Side-chain substitutions in a minibinder against a four-helix bundle copper-binding protein

The target was a four-helix bundle copper-binding protein.

Target sequence: MNLNYEECLKACNECLEACNKCYDACLREDHVEMMVECIRLDRACADACAFAIQAMTSNSPFMKEICQLCAEICERCADECAKHDHEHCQRCAESCRKCAKACREMMM

Starting binder sequence: MSLTVRAFRAVINGEASLEEQKRLLRELIAMGDIEALFDMKRYYERRRYYGEPPPEEILEKYD

The predicted pose of the binder on its target:
Amino acid sequence: MNLNYEECLKACNECLEACNKCYDACLREDHVEMMVECIRLDRACADACAFAIQAMTSNSPFMKEICQLCAEICERCADECAKHDHEHCQRCAESCRKCAKACREMMM
Amino acid sequence: MSLTVRAFRAVINGEASLEEQKRLLRELIAMGDIEALFDMKRYYERRRYYGEPPPEEILEKYD
Repeated sequence: MNLNYEECLKACNECLEACNKCYDACLREDHVEMMVECIRLDRACADACAFAIQAMTSNSPFMKEICQLCAEICERCADECAKHDHEHCQRCAESCRKCAKACREMMM
Repeated sequence: MSLTVRAFRAVINGEASLEEQKRLLRELIAMGDIEALFDMKRYYERRRYYGEPPPEEILEKYD
């Protein structure tokens, strides 16, 4: 059993959930126009996490490349979400940074 | 031919070795064009599971 694999899989699942919840919460904000970039990155990050989960669980020959993609998108999403004081953004940013770290460790 | 189109042809159509496919993917990812990467994923799956070639419009989009 590869501990990096198990940790990365868990982190991607948690990040997928956090990004989807943040996506929905941002759309419900009174000033949604201020959240547009966060919304775009939440969607992209959730999709990247799902892609990484599928790559890991199906033993994709592109697993490391897909994890690289996920890490880079998660880092961008975390940077954007951290700019916003909303609890759902701060939680999403934390989950994205943890996921990005785990994905980069998979590349090693 | 752009890096993105080279990566599409290499990965989706199998027009390169696996190692070259991985190399092109790493370069494309480093460029940060998220839309291109998800388009590639979408059409790779269509080709693999349904035999559908990518529409010409998608290659022209990145040319």

All structures and binding effects described here were computed, not measured.

The first candidate was M40F, and its predicted outcome against the starting design was a large gain. The methionine, in binder helix 3, had no steady contact with the target, whereas phenylalanine lay against target F51 and L69. A rigid, nonpolar ring probably filled a hydrophobic space that the flexible methionine had left open. This candidate became the parent, the design on which further substitutions were made.

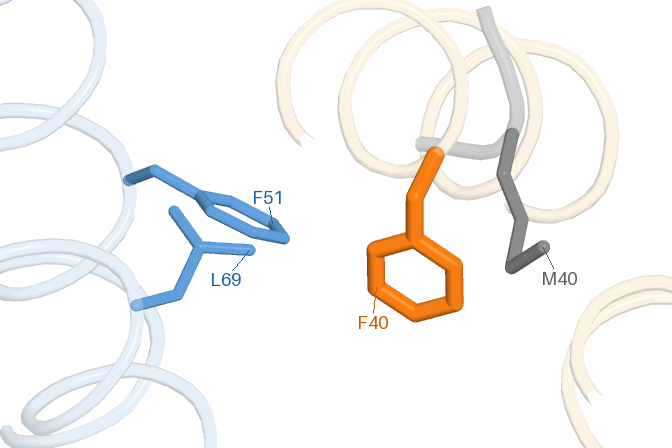
Binder substitution M40F, with the old side chain in gray, the new one in orange, and target F51 and L69 in blue. Each close-up shows one of several predicted models, with close polar atoms joined by dashes; a bond that most other predictions lack is treated as absent in the text.

With E45A, affinity was predicted to fall below the parent's. The glutamate in binder helix 3 had rested against target F51, and alanine kept no lasting contact. Glutamate's methylene groups can cover part of an aromatic ring, which may be what was lost. The parent was kept.

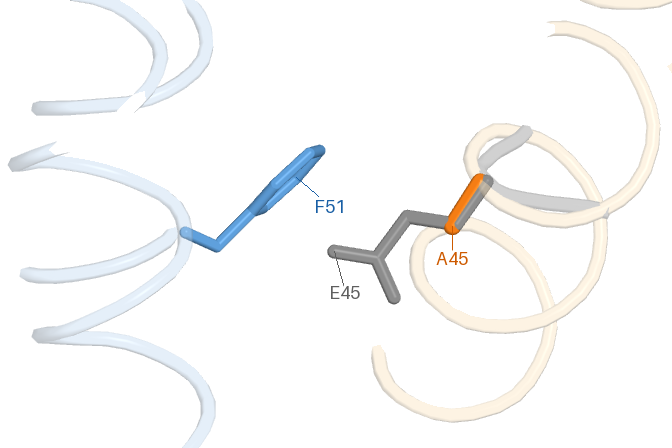
Binder substitution E45A beside target F51.

L18A, in binder helix 2, tended to worsen modelled binding. Leucine had touched P61 and F62 in a target loop, and alanine did not reach them, presumably leaving that nonpolar surface more exposed. Leucine stayed.

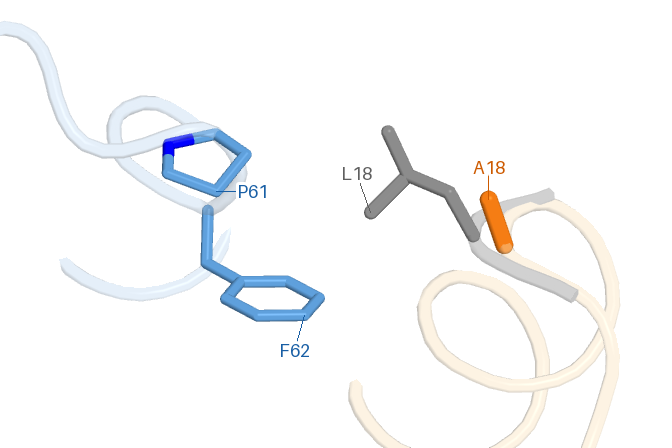
Binder substitution L18A with target P61 and F62.

Predicted binding after K41I was better than the parent's. The lysine in binder helix 3 had lain along target D47 and F51. Isoleucine kept F51 and met target A48 and L69 in place of D47, so a branched hydrocarbon seemed to suit this largely nonpolar patch better than a charged chain. M40F+K41I became the parent.

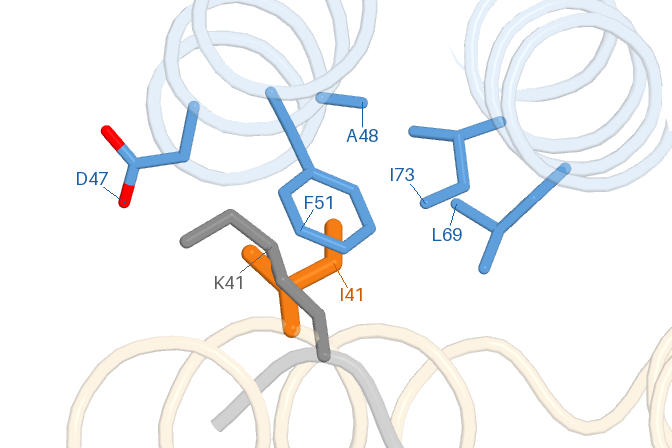
Binder substitution K41I among target D47, A48, F51, L69 and I73.

For F40Y, the computed result was a large loss. Tyrosine held on to target L69 but not F51, and binder V11, L25 and Y44 all lost touch with target F62. The added hydroxyl probably found neither room nor a hydrogen-bond partner, and shifted the surrounding interface. F40 was retained.

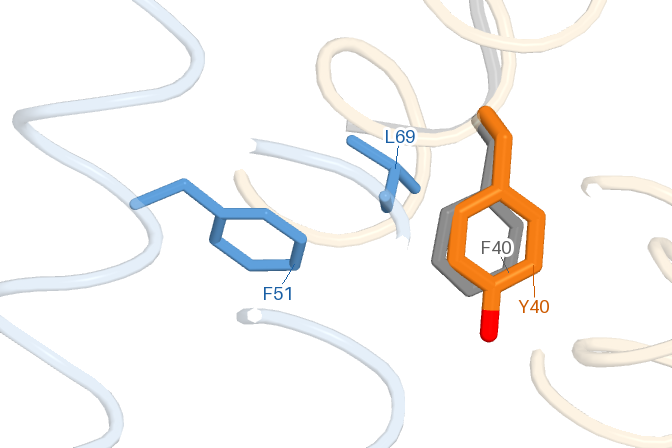
Binder substitution F40Y with target F51 and L69.

When the binder carried I34N, its expected affinity dropped sharply. The isoleucine in helix 3 had contacted target E72, I73 and R76. Asparagine kept only R76, to which it formed a hydrogen bond, and binder L37 came away from target E72 and I73. The new bond apparently could not repay the lost nonpolar contact, and the parent stood.

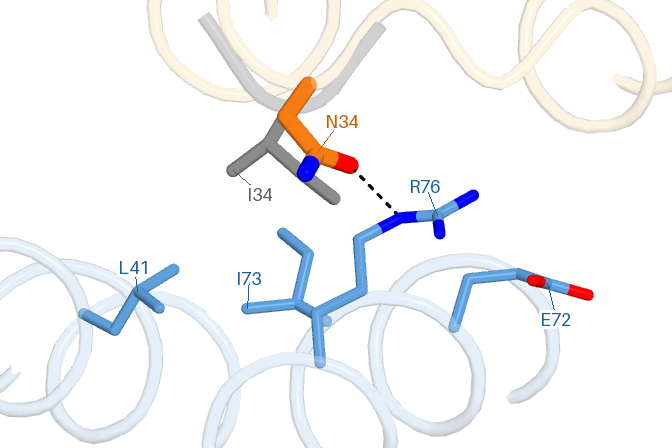
Binder substitution I34N near target E72, I73 and R76.

Next came Y44A, which weakened predicted binding. The tyrosine in binder helix 3 had spanned target F51 and F62, while alanine reached only F51. Bridging those rings likely took a large side chain, and the substitution was dropped.

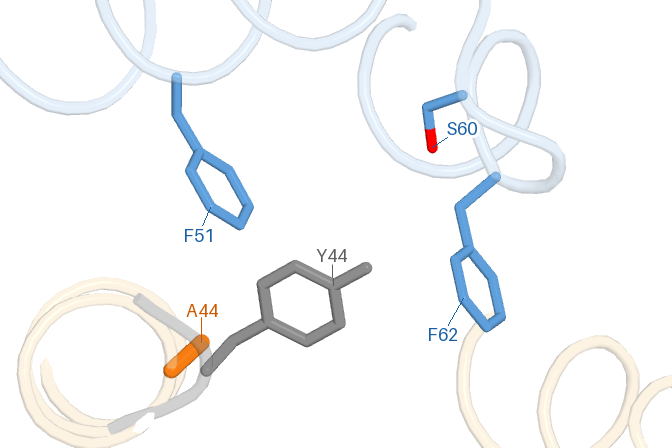
Binder substitution Y44A with target F51, S60 and F62.

After K22E, modelled binding was far worse than the parent's. The lysine in binder helix 2 had lain against target F62 and E65. Glutamate still touched F62 but put a negative charge close to E65, making repulsion the likely cause. K22 stayed.

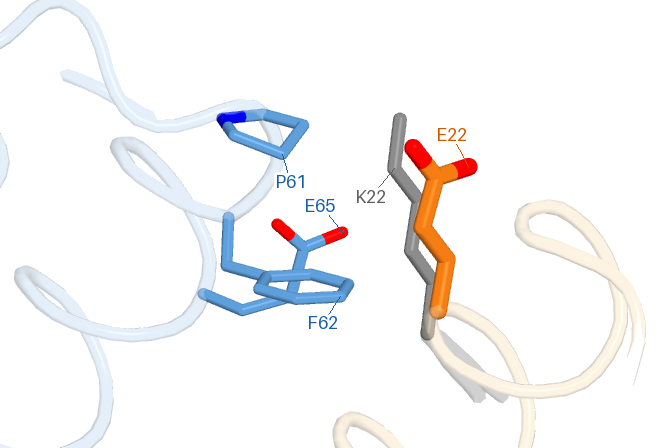
Binder substitution K22E beside target P61, F62 and E65.

The predicted outcome for F40P was a heavy loss. Phenylalanine had engaged target F51 and L69, but the proline candidate could not be placed reliably on the target, so there were no new contacts to read. Proline removes the aromatic ring and lacks the backbone NH that a helix uses for hydrogen bonding, so it may also have distorted binder helix 3. The parent was unchanged.

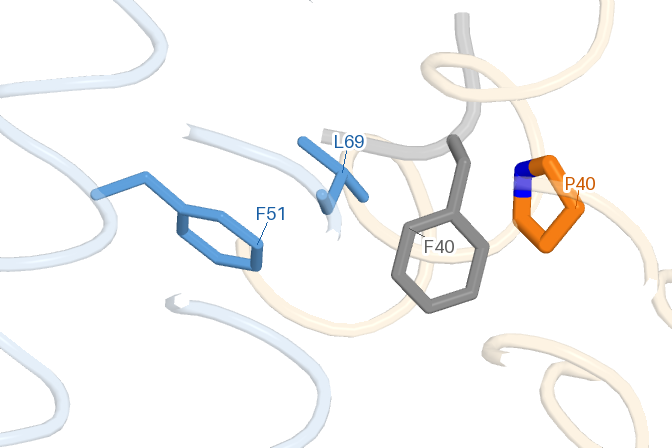
Binder substitution F40P, laid onto the parent's pose, with target F51 and L69.

With R26T, affinity was expected to hold about steady. The arginine in binder helix 2 had formed a salt bridge with target E65, which threonine only grazed. Salt bridges near solvent often contribute little overall, because both partners are well hydrated when apart, and that may have applied here. The parent kept R26.

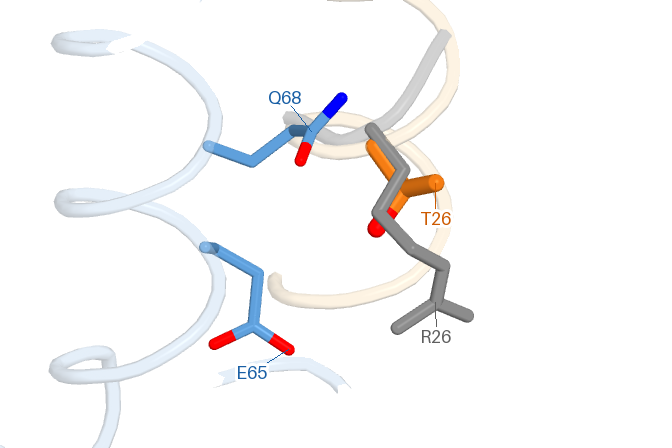
Binder substitution R26T with target E65 and Q68.

A10K, in binder helix 1, greatly worsened computed binding. Alanine had made no steady contact with the target, and the lysine candidate gave no trustworthy bound arrangement, so contacts did not explain the result. One possibility is that a long, charged side chain disturbed the packing of the binder's own helices. A10 was kept.

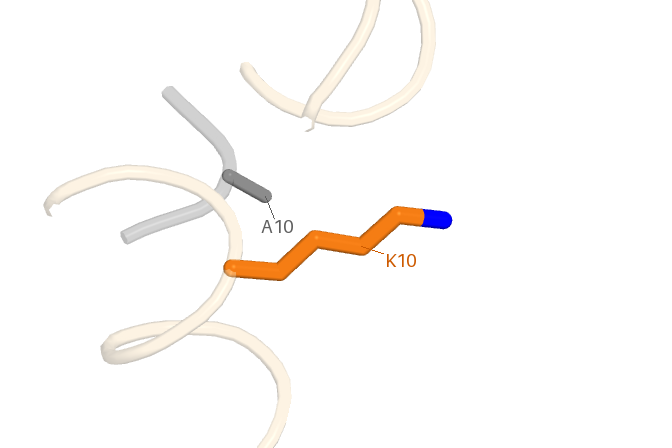
Binder substitution A10K, laid onto the parent's pose, with no target residue close enough to draw.

Binding after I41V was predicted to be worse than the parent's. Valine still met target F51 and L69, but it touched target D47 in place of A48, and binder Y44 lost target F62. Neither valine nor lysine had contacted A48, which suggested that this site rewarded isoleucine's particular shape as well as its nonpolar character. I41 remained.

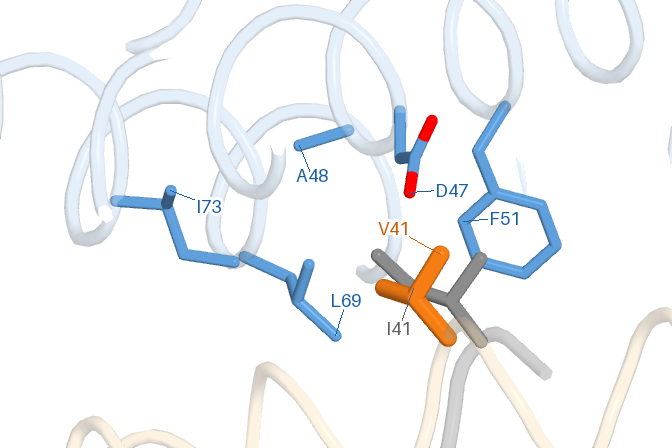
Binder substitution I41V among target D47, A48, F51, L69 and I73.

E45A, this time on the M40F+K41I parent, came out as a predicted loss. Shortening the side chain again removed its contact with target F51, and here binder Y44 also parted from target F62. The same outcome in two backgrounds strengthened the inference that the glutamate's contact was useful, and E45 stayed.

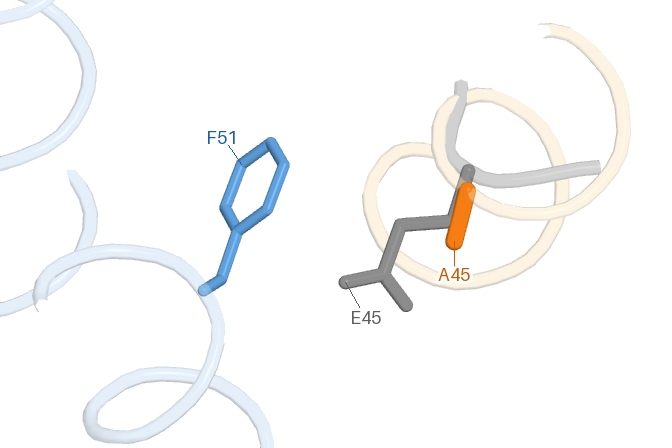
Binder substitution E45A on the M40F+K41I parent, with target F51.

When the binder carried Y44F, its modelled affinity stayed about level. Phenylalanine spanned target F51 and F62 as tyrosine had, so the ring seemed to matter more than the hydroxyl. Binder L25 lost target F62 both here and with Y44A, making that contact an unlikely explanation for the alanine result. The parent retained Y44.

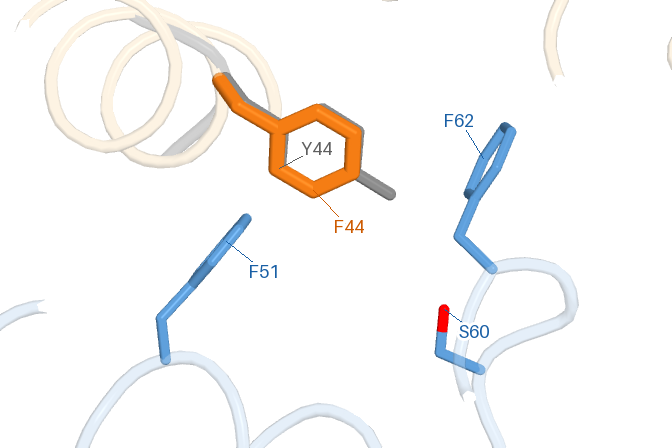
Binder substitution Y44F with target F51, S60 and F62.

L25F, in binder helix 2, tended to leave predicted binding alone. Phenylalanine kept leucine's contacts with target F62 and E65 and added target I66 and L69. However, binder L18, L37 and F40 lost target P61, E72 and F51, respectively. The larger ring's gains may have been cancelled by what its neighbors gave up, and it was not carried forward.

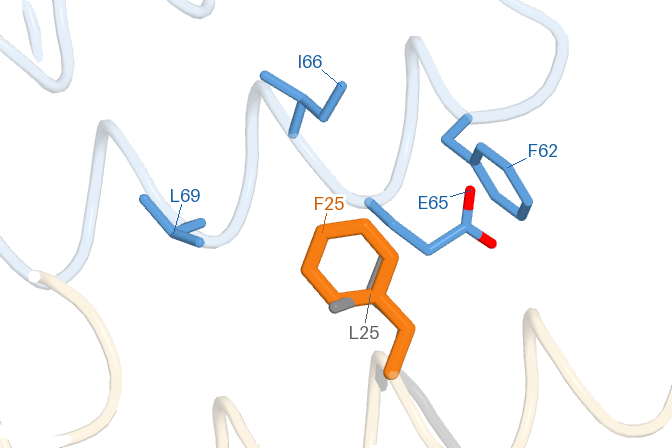
Binder substitution L25F among target F62, E65, I66 and L69.

After F38V, computed binding was better than the parent's. The phenylalanine in binder helix 3 had touched target A44 and D47, while valine touched only A44. The contacts alone did not explain the gain, though a bulky ring may have fitted poorly beside the charged aspartate. M40F+K41I+F38V became the parent.

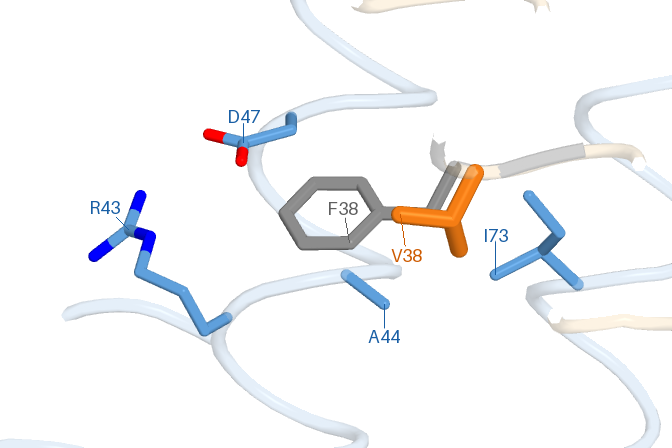
Binder substitution F38V near target R43, A44, D47 and I73.

Against that parent, the predicted outcome for I29S was a wash. The isoleucine in binder helix 2 had contacted target E65, Q68 and L69, and serine kept only Q68. The lost contacts seemed to matter little, perhaps because binder L37, F40 and I41 also covered target L69. I29 was kept.

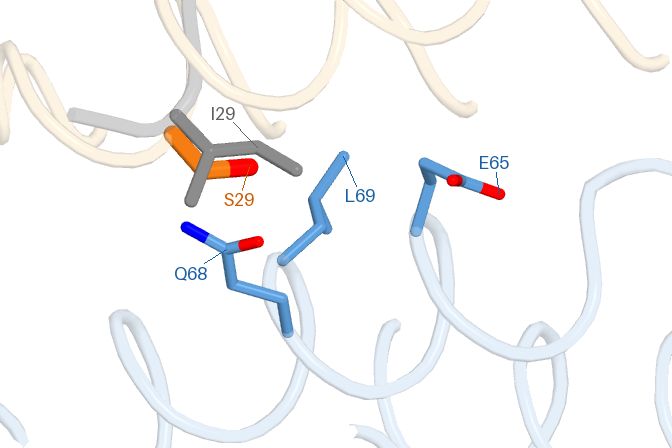
Binder substitution I29S with target E65, Q68 and L69.

The best design overall was F38V+M40F+K41I. It was predicted to bind far better than the starting design, and its interface was modelled with confidence.

Final binder sequence: MSLTVRAFRAVINGEASLEEQKRLLRELIAMGDIEALVDFIRYYERRRYYGEPPPEEILEKYD

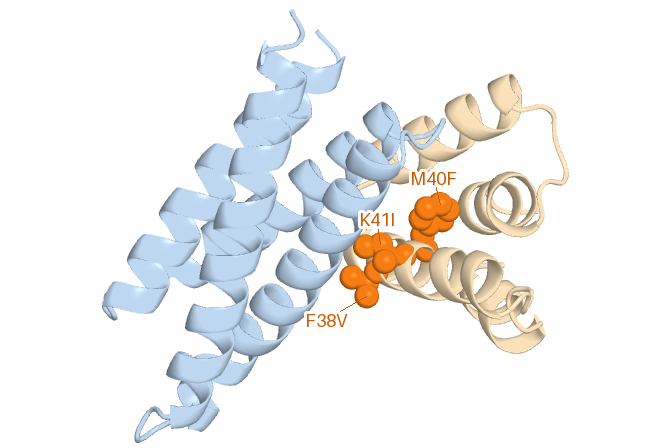
The whole final complex, with the target in pale blue, the binder in pale orange, and the side chains changed by F38V+M40F+K41I as orange spheres.

Taken together, the predictions favored a binder that covered target F51 and L69 with closely fitting nonpolar side chains from helix 3. That meant phenylalanine at binder position 40 and isoleucine at 41, supported by an aromatic ring at 44 reaching across to target F62, and glutamate rather than alanine at 45. Near target I73 they favored isoleucine at binder position 34, and beside target A44 they preferred valine to phenylalanine at binder position 38.

On binder helix 2, the predictions favored leucine at 18 against the target's P61 and F62 loop, and lysine at 22 beside target E65. Binder positions 25, 26 and 29 each tolerated the one substitution tried. The binder changes most strongly disfavored were tyrosine or proline at 40, asparagine at 34, a negative charge at 22 and lysine at 10. Trimming positions 18, 41, 44 or 45 carried a smaller but clear predicted cost.